Designing a minibinder for a GIY-YIG domain

An exposed β-strand poses a double chemical problem. Its backbone offers hydrogen bonds only to a partner in the right alignment, while the aromatic, aliphatic and charged side chains around it each need suitable neighbours. Such a strand runs through this site on a GIY-YIG domain-containing protein from the bacterial candidate phyla. Every structure and binding outcome here comes from computation rather than experiment.

The target sequence is: MPSSELSVVFGYVYPLHSLANGSLYVGFTHNLKKRIAEHNKGLNRATQAYLPWELIYYEAHRNEVDARRREKYLKTTPGGRALKNMLREQFVDSHDLNHRKSTTGYA

The starting minibinder, 86 residues long, is: MDKLRFSFFFNPKTKIIKVKAIFTGKDKKEKEIEAEKTDAKEFGKVLKKILKAVFPEKSQKKERFEIIEANKSIFPEEVIEEVKKE

A model of the two together, with the target as the first chain:
């Protein structure tokens, strides 16, 4: 019975940003809503220490091999830096993610 | 063979909402659509159009639903409500 093929449409790659310490966690899931709820409840050991975490970006990939490759890249040092730079450019007043000015910008 | 990837952004502090879709069209050419809004209702209207362009066939209803369900994790309810409108 090919039920797994019928129930899996996308692989989701998602960075979480800690509001407590500014760190990034990169995860992968086939059910983004459920997984984010689990993080928010403190049910994931990788993310429970620096709650709360916010989801401000995610990627949905039809091809699972591409999604897993993307996840692996974002977990590397150069991948993590690329992600932080992208998020910094998109969001003023995010917690200082790295090498940004410490000013709050204009208010 | 066919490419399909979405990237979604939402910053609840600045209200900036973004989407980028990269996909293979019916003409077999790779296409890219992106949009950025600060108004949730206007973004919902644009996202609805993007989903119809990416998933134009009735047989792709499941794919549209899956993306809409995932977006409940990141977007305000107003976006979701607008995307679901007839």
């Amino acid at each position: 019975m090919p039920s797994s093929e019928l129930s899996v449409v996308f692989g989701y790659v998602y960075p979480l940003h800690s509001l407590a310490n500014g760190s990034l966690y990169v995860g992968f899931t086939h059910n983004l809503k459920k997984r984010i709820a689990e993080h928010n409840k403190g049910l994931n050991r990788a993310t429970q220490a620096y709650l709360p975490w916010e989801l401000i970006y995610y990627e949905a990939h039809r091809n699972e091999v591409d999604a897993r490759r993307r996840e692996k890249y974002l977990k590397t040092t150069p991948g993590g830096r690329a992600l932080k730079n992208m998020l910094r450019e998109q969001f003023v007043d995010s917690h200082d993610l790295n090498h940004r000015k410490s000013t709050t910008g204009y208010a | 063979m066919d490419k399909l990837r979405f990237s979604f952004f939402f910053n609840p502090k600045t209200k900036i909402i973004k989407v980028k879709a990269i996909f293979t069209g019916k003409d077999k050419k790779e296409k890219e659509i992106e949009a950025e809004k600060t108004d949730a209702k206007e973004f919902g209207k644009v996202l609805k159009k993007i989903l119809k362009a990416v998933f134009p066939e009735k047989s792709q209803k499941k794919e549209r639903f899956e993306i809409i369900e995932a977006n409940k994790s990141i977007f305000p309810e107003e976006v979701i409500e607008e995307v679901k409108k007839e």

In the starting model, the binder's first strand pairs with the target, the backbones of Leu4, Phe6, Phe8 and Phe10 bonding to target Arg62, Ala60, Tyr58 and Ile56, respectively. The binder's second helix covers target Val9, Phe10, Tyr12, Leu32 and Tyr58. Each candidate makes substitutions in the running best, which at first is this starting binder.

1. Gain, loss or no change from Phe8Lys/Lys13Arg/Glu66Tyr/Glu69Tyr? A large predicted loss, with no reliable placement of the binder. In the running best, Phe8 rests against target Tyr58, Glu66 against target Val9 and Phe10, and Glu69 forms a salt bridge with target Lys33; loop residue Lys13 is peripheral. Putting a charge in place of a packed ring and removing a salt bridge could both be costly.

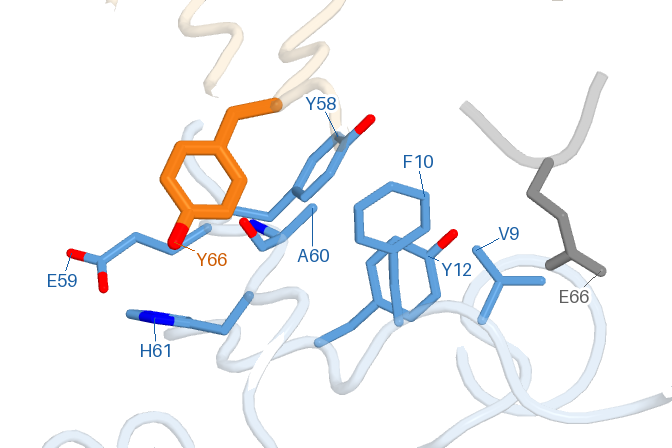
Glu66Tyr is overlaid on the earlier pose near target Val9, Phe10 and Tyr12, with the old side chain gray, the new one orange and target residues blue. In every panel, a dashed line is a polar contact in that particular model; some don't hold up in repeat predictions, and the text doesn't count them.

2. Would Leu4Pro/Glu63Phe tighten or loosen the grip on the target? Loosen it greatly, the model predicts, and the binder sits differently. Pro4 makes a backbone hydrogen bond to target Arg62 but loses leucine's packing on target Phe10 and Arg62. On the helix, Phe63 only grazes that arginine, with which Glu63 forms a salt bridge. Proline lacks the amide hydrogen used in strand pairing, and phenylalanine has no charge, so either may unseat this end.

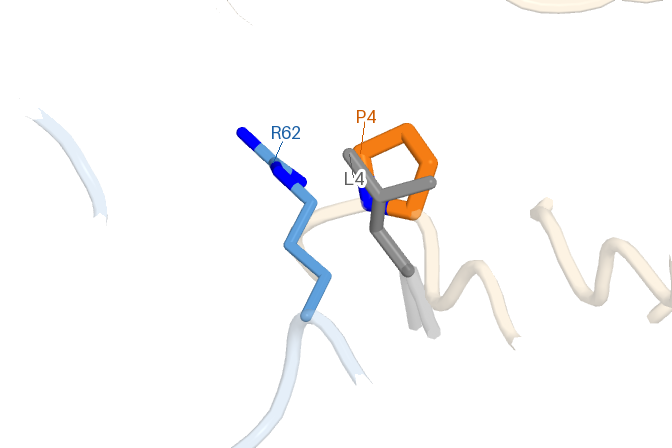
Leu4Pro is shown beside target Arg62.

3. Can you tell whether Phe9Ser/Lys13Asn/Glu63Gln/Ala70Val damages the interface? Yes, predicted binding suffers badly, and no dependable complex emerges. Serine is probably too small to replace strand residue Phe9 against target Tyr57, Leu87 and Gln90. Gln63 lacks the charge that pairs with target Arg62, and branched Val70 may crowd the space between target Tyr12, Leu32 and Tyr58.

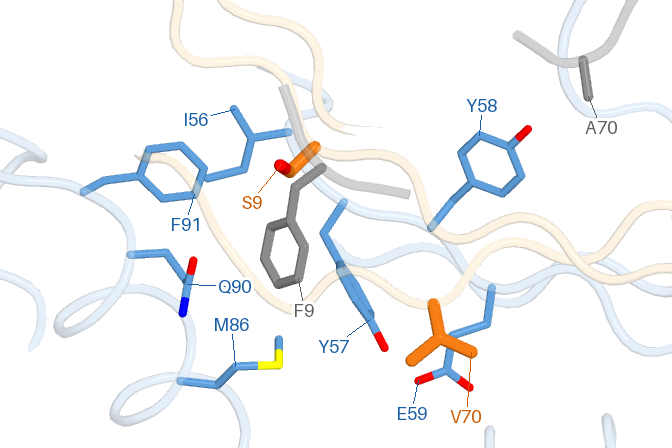
Phe9Ser and Ala70Val are overlaid on the earlier pose, with target Tyr57, Tyr58 and Gln90.

4. Would you expect Leu4Ile/Ile67Met/Ser73Asn/Ile74Met to destabilise the complex? Yes, the modelled complex is much less stable. Ile4 keeps the strand pairing but loses target Phe10. On the helix, Met67 adds target Ala60, Asn73 meets target Lys33 instead of Leu32, and Met74 gives up target Ile56 and Tyr57. The hydrophobic exchanges look mild, which suggests that shape matters here as well as greasiness.

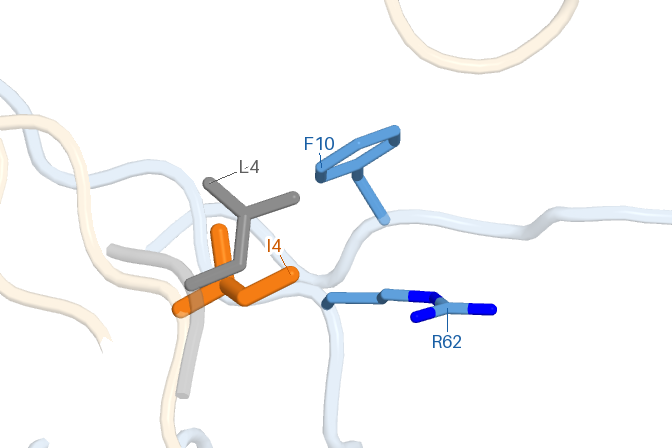
Leu4Ile is shown with target Phe10 and Arg62.

5. Say we put Glu66Gln/Glu69Met into the binder: gain, loss or no real change? A large computed loss. Gln66 touches target Val8, leaving behind the packing on target Val9 and Phe10 and a backbone hydrogen bond to Tyr12. Met69 finds no lasting partner to replace the salt bridge with target Lys33. Removing both acids seems to weaken the seating of the helix, though their shares cannot be separated.

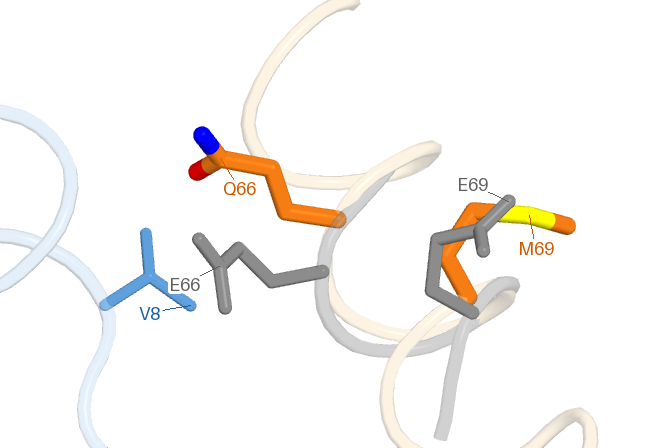
Glu66Gln and Glu69Met are shown with target Val8.

6. Gain, loss or no change from Leu4Ile/Ala70Trp? A predicted loss. Ile4 again lets go of target Phe10. Trp70 lies against target Leu32, Lys33 and Leu55, away from the target's Tyr12 and Tyr58, which alanine touches. The indole is probably too big for alanine's niche, and a new backbone hydrogen bond from binder Ile67 to target Tyr58 does not make up the difference.

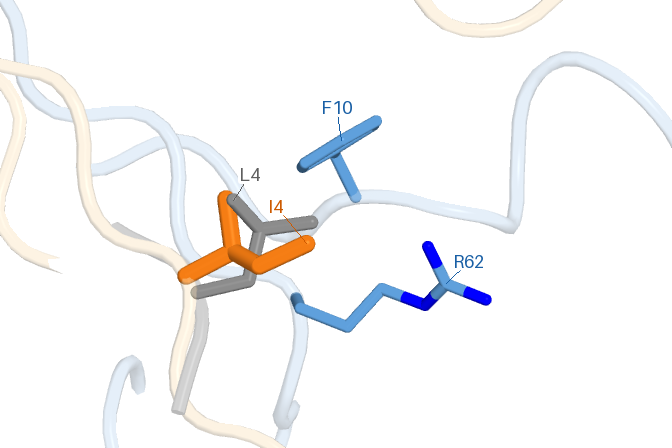
Leu4Ile appears beside target Phe10 and Arg62.

7. Would Leu4Gln/Phe8Trp tighten or loosen the grip? Loosen it sharply, by prediction. Polar Gln4 hydrogen-bonds to target Arg62 but loses leucine's packing. The binder adopts another pose, in which the Trp8 backbone pairs with target Ala60 instead of Tyr58 and the residue packs against target Phe10. The strand appears to have slipped out of its original register.

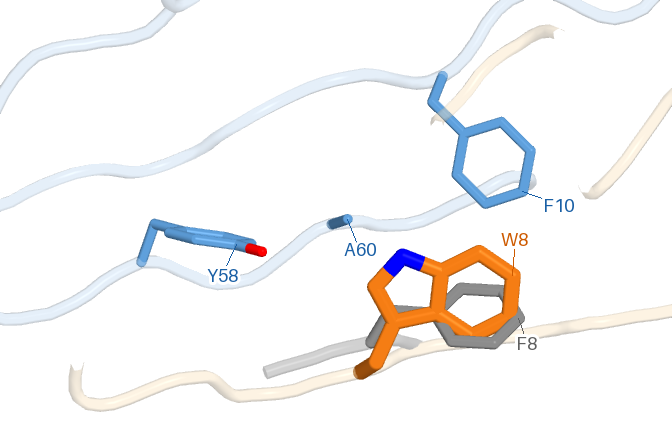
Phe8Trp is shown with target Phe10, Tyr58 and Ala60.

8. Can you tell whether Lys18Asn/Glu63Asp/Ala70Leu/Asn71Trp damages the interface? Yes, binding is expected to suffer severely, and the model cannot place the binder with confidence. In the running best, Lys18 on the second strand hydrogen-bonds to target Gln90, and Asn71 to target Tyr58. Shorter Asn18 and Asp63 may fall short of their partners, while Leu70 and Trp71 may overfill the space beside that tyrosine.

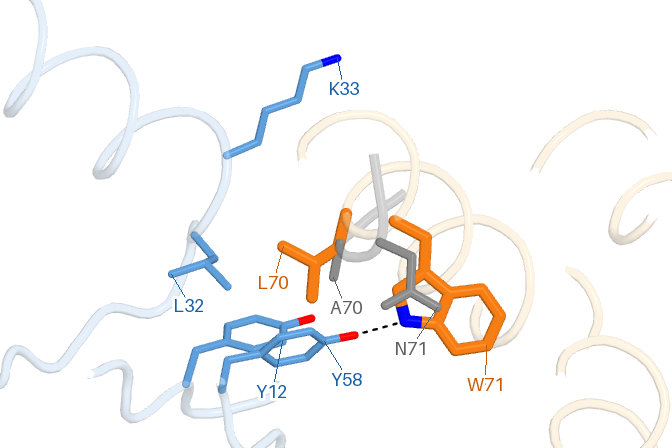
Ala70Leu and Asn71Trp are shown with target Tyr12, Leu32, Lys33 and Tyr58.

9. Would you expect Ser7Phe/Glu66Lys to destabilise the complex? Yes, computed stability falls steeply. On the strand, Phe7 keeps target Tyr57 and adds Glu59, but the binder shifts. Lys66 merely brushes target Glu5, Leu6 and Val8, and binder Glu63 also comes away from target Val9 and Phe10. The lost helix packing probably outweighs the added strand contact, but either substitution could cause the shift.

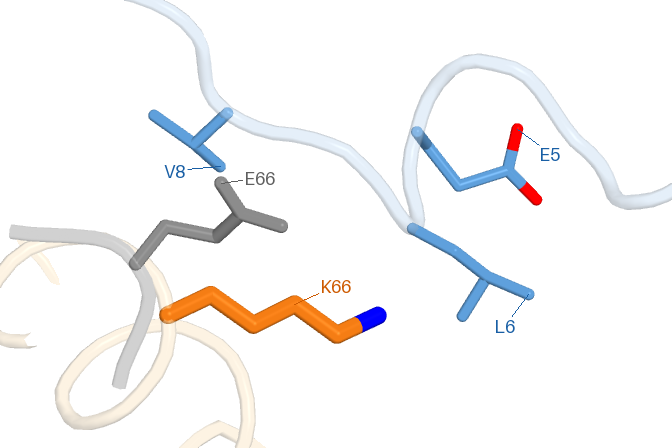
Glu66Lys is shown with target Glu5, Leu6 and Val8.

10. Say we introduce Phe10Met/Ala70Phe/Asn71Pro/Lys72Arg: gain, loss or no real change? A large predicted loss. Binder Met10 preserves the backbone bond to target Ile56. Phe70 touches target Tyr12 and bonds to the Lys33 backbone, Pro71 trades the hydrogen bond to target Tyr58 for packing, and Arg72 has no stable partner. Although contacts appear elsewhere, some with target Val9 and Phe10 vanish. A bulky ring next to a proline may distort the helix.

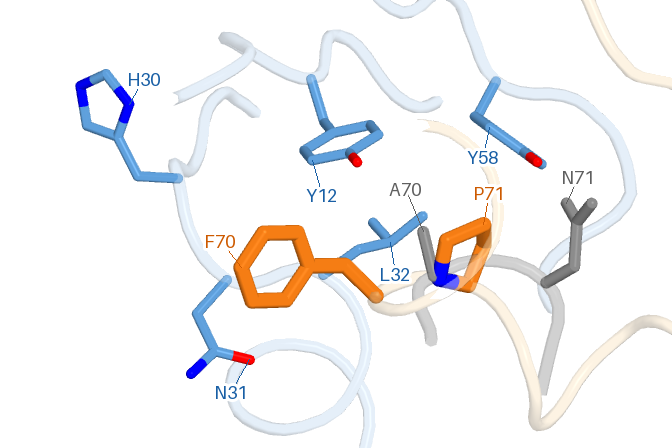
Ala70Phe and Asn71Pro are shown with target Tyr12, Leu32 and Tyr58.

11. Gain, loss or no change from Ser7Asp/Phe8Lys? A heavy loss in the model, with no trustworthy bound arrangement. Ser7 and Phe8 normally lie against target Tyr57 and Tyr58, in the middle of the paired strand. Charged groups are expensive to remove from water, which may explain why this pair suits the aromatic surface poorly.

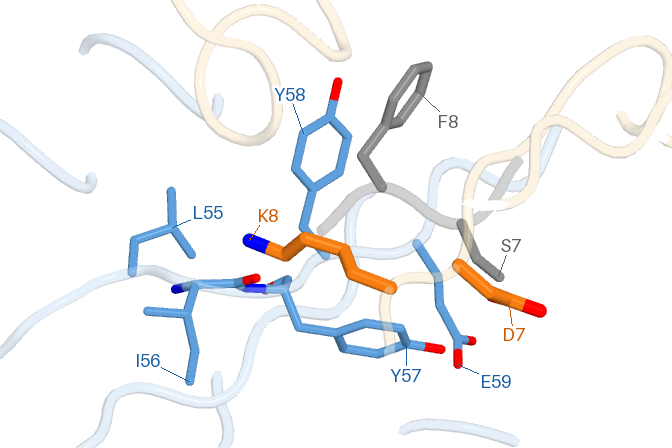
Ser7Asp and Phe8Lys are overlaid on the earlier pose, along target Leu55 to Glu59.

12. Would Ala70Ser/Asn71Leu tighten or loosen the grip? Tighten it, the model predicts, and this candidate becomes the running best. Ser70 still fits against target Tyr12 and Tyr58, and adds hydrogen bonding to Tyr58 through both side chain and backbone. Leu71 gives up asparagine's amide but makes a backbone hydrogen bond to the same tyrosine. Serine plausibly supplies a polar partner with little extra bulk, although the gain belongs to the pair.

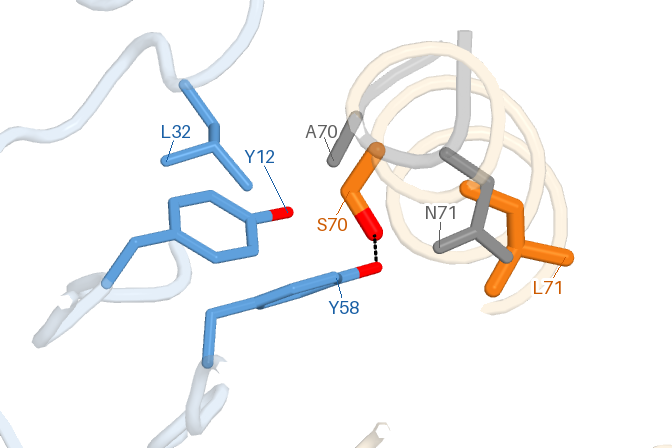
Ala70Ser and Asn71Leu are shown with target Tyr12, Leu32 and Tyr58.

13. Can you tell whether Phe8Tyr/Lys18Arg/Lys72Gly/Ile74Asn damages the interface? Yes, predicted binding is far poorer, and the binder's position becomes uncertain. Lys18 and Lys72 hardly reach the target in the running best, whereas Ile74 spans target Leu55 to Tyr58. Asparagine probably covers that patch badly, glycine may loosen the helix, and the added hydroxyl of Tyr8 may lack room.

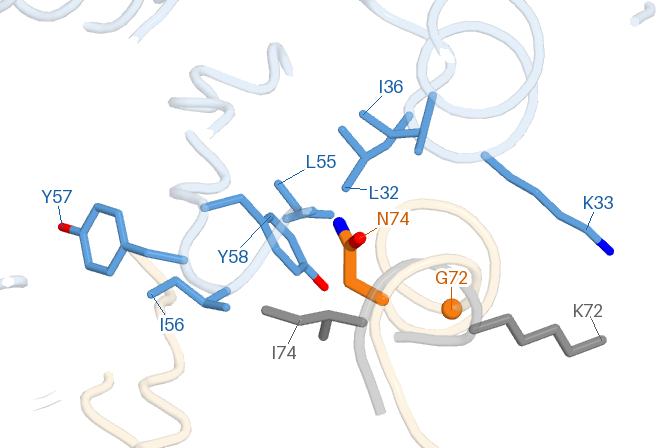
Ile74Asn and Lys72Gly are overlaid on the earlier pose, with target Leu32, Lys33 and Leu55 to Tyr58.

14. Would you expect Arg5Leu/Phe6Leu/Ser7Lys/Phe9Leu to destabilise the complex? No, the modelled complex is stabilised, and these substitutions join Ser70 and Leu71 in the running best. Leu5 and Lys7 keep target His61 and Tyr57, respectively, and both add packing on target Glu59. Leu6 retains the backbone bond to target Ala60, Leu9 still meets target Tyr57 and Gln90, and binder Met1 now reaches target Asn63. Better coverage of Glu59 may help, even though Lys7 sits near the positive target Arg70, but no single substitution can take the credit.

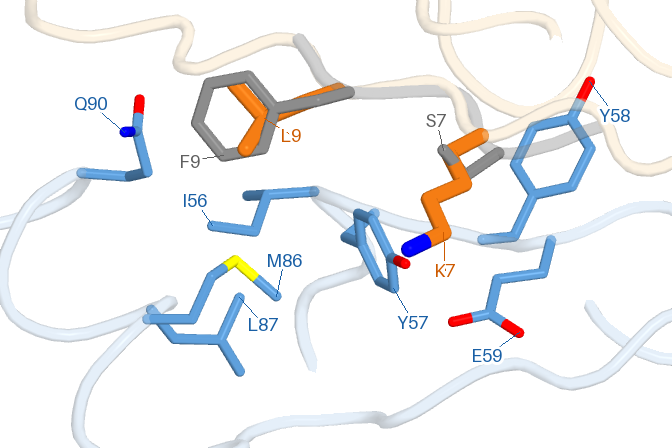
Phe9Leu and Ser7Lys are shown with target Tyr57, Glu59 and Gln90.

15. Say we build in Leu5Thr/Phe8Trp: gain, loss or no real change? A large computed loss, leaving no convincing pose to inspect. Threonine offers less surface than Leu5 to target Glu59 and His61, and tryptophan may be too broad for the place Phe8 occupies against target Tyr58. Candidate 7 fits that reading, though Trp8 is not tested alone there either.

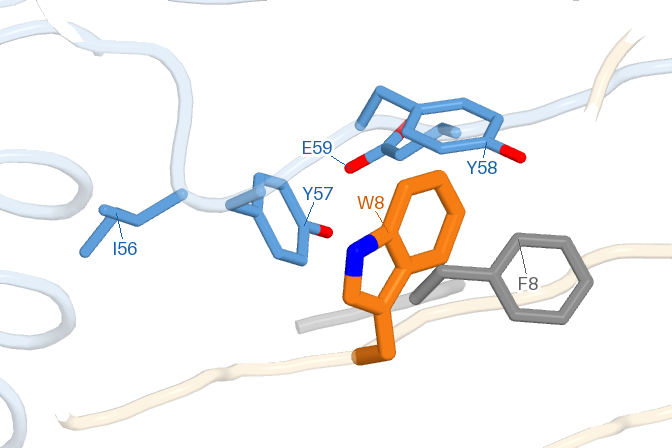
Phe8Trp is overlaid on the earlier pose, beside target Ile56 to Glu59.

16. Gain, loss or no change from Glu66Lys/Leu71Ile? No real change is predicted, so the running best stays. Lys66 packs against target Phe10 as glutamate does, and Ile71 keeps the backbone hydrogen bond to target Tyr58. Binder Glu63 trades target Val9 for Val8, and Met1 leaves target Asn63. Lys66 is tolerated here, which suggests that the result for candidate 9 depends on Phe7 or on the earlier sequence background.

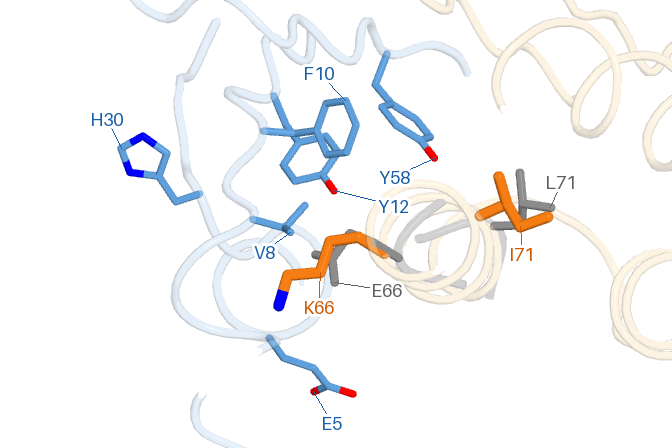
Glu66Lys and Leu71Ile are shown with target Val8, Phe10, Tyr12 and Tyr58.

The best design overall is candidate 14, which carries Arg5Leu/Phe6Leu/Ser7Lys/Phe9Leu/Ala70Ser/Asn71Leu and is predicted to bind far better than the start.

Its sequence is: MDKLLLKFLFNPKTKIIKVKAIFTGKDKKEKEIEAEKTDAKEFGKVLKKILKAVFPEKSQKKERFEIIESLKSIFPEEVIEEVKKE

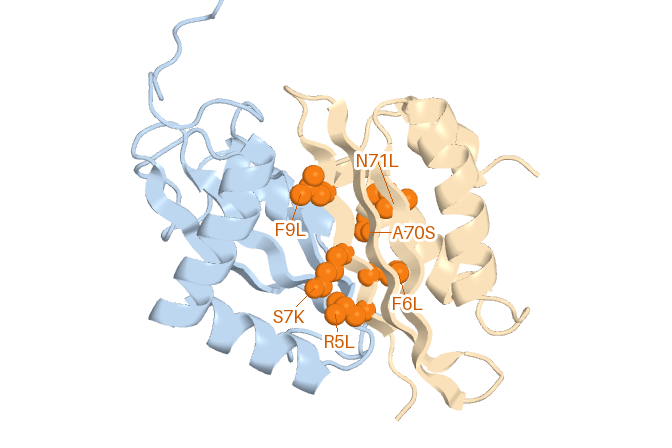
The whole final complex shows the target in pale blue and the binder in pale orange, with side chains that differ from the start as orange spheres.

What, then, does this target want? The predictions favor a strand held in register, with binder positions 4, 6, 8 and 10 bonded to the backbone of target Arg62, Ala60, Tyr58 and Ile56. They favor leucine at 4, which reaches target Phe10, and phenylalanine at 8, against target Tyr58. Every candidate that replaces either fares worse, though always with other substitutions present. Leucines at 5, 6 and 9 work well together with a long lysine at 7.

On the binder's helix, the predictions favor Glu63 paired with target Arg62, Ile67 on target Phe10, and Ile74 across target Leu55 to Tyr58. Position 70 does best when small and able to hydrogen-bond to target Tyr58, with leucine or isoleucine beside it at 71. Position 66 appears able to take either charge in the final background while it touches target Phe10. With the caution that no substitution is tested alone, the predictions argue against bulk at 70, lysine or larger rings at 8, a polar residue at 74, and proline or glycine within the contacting strand and helix.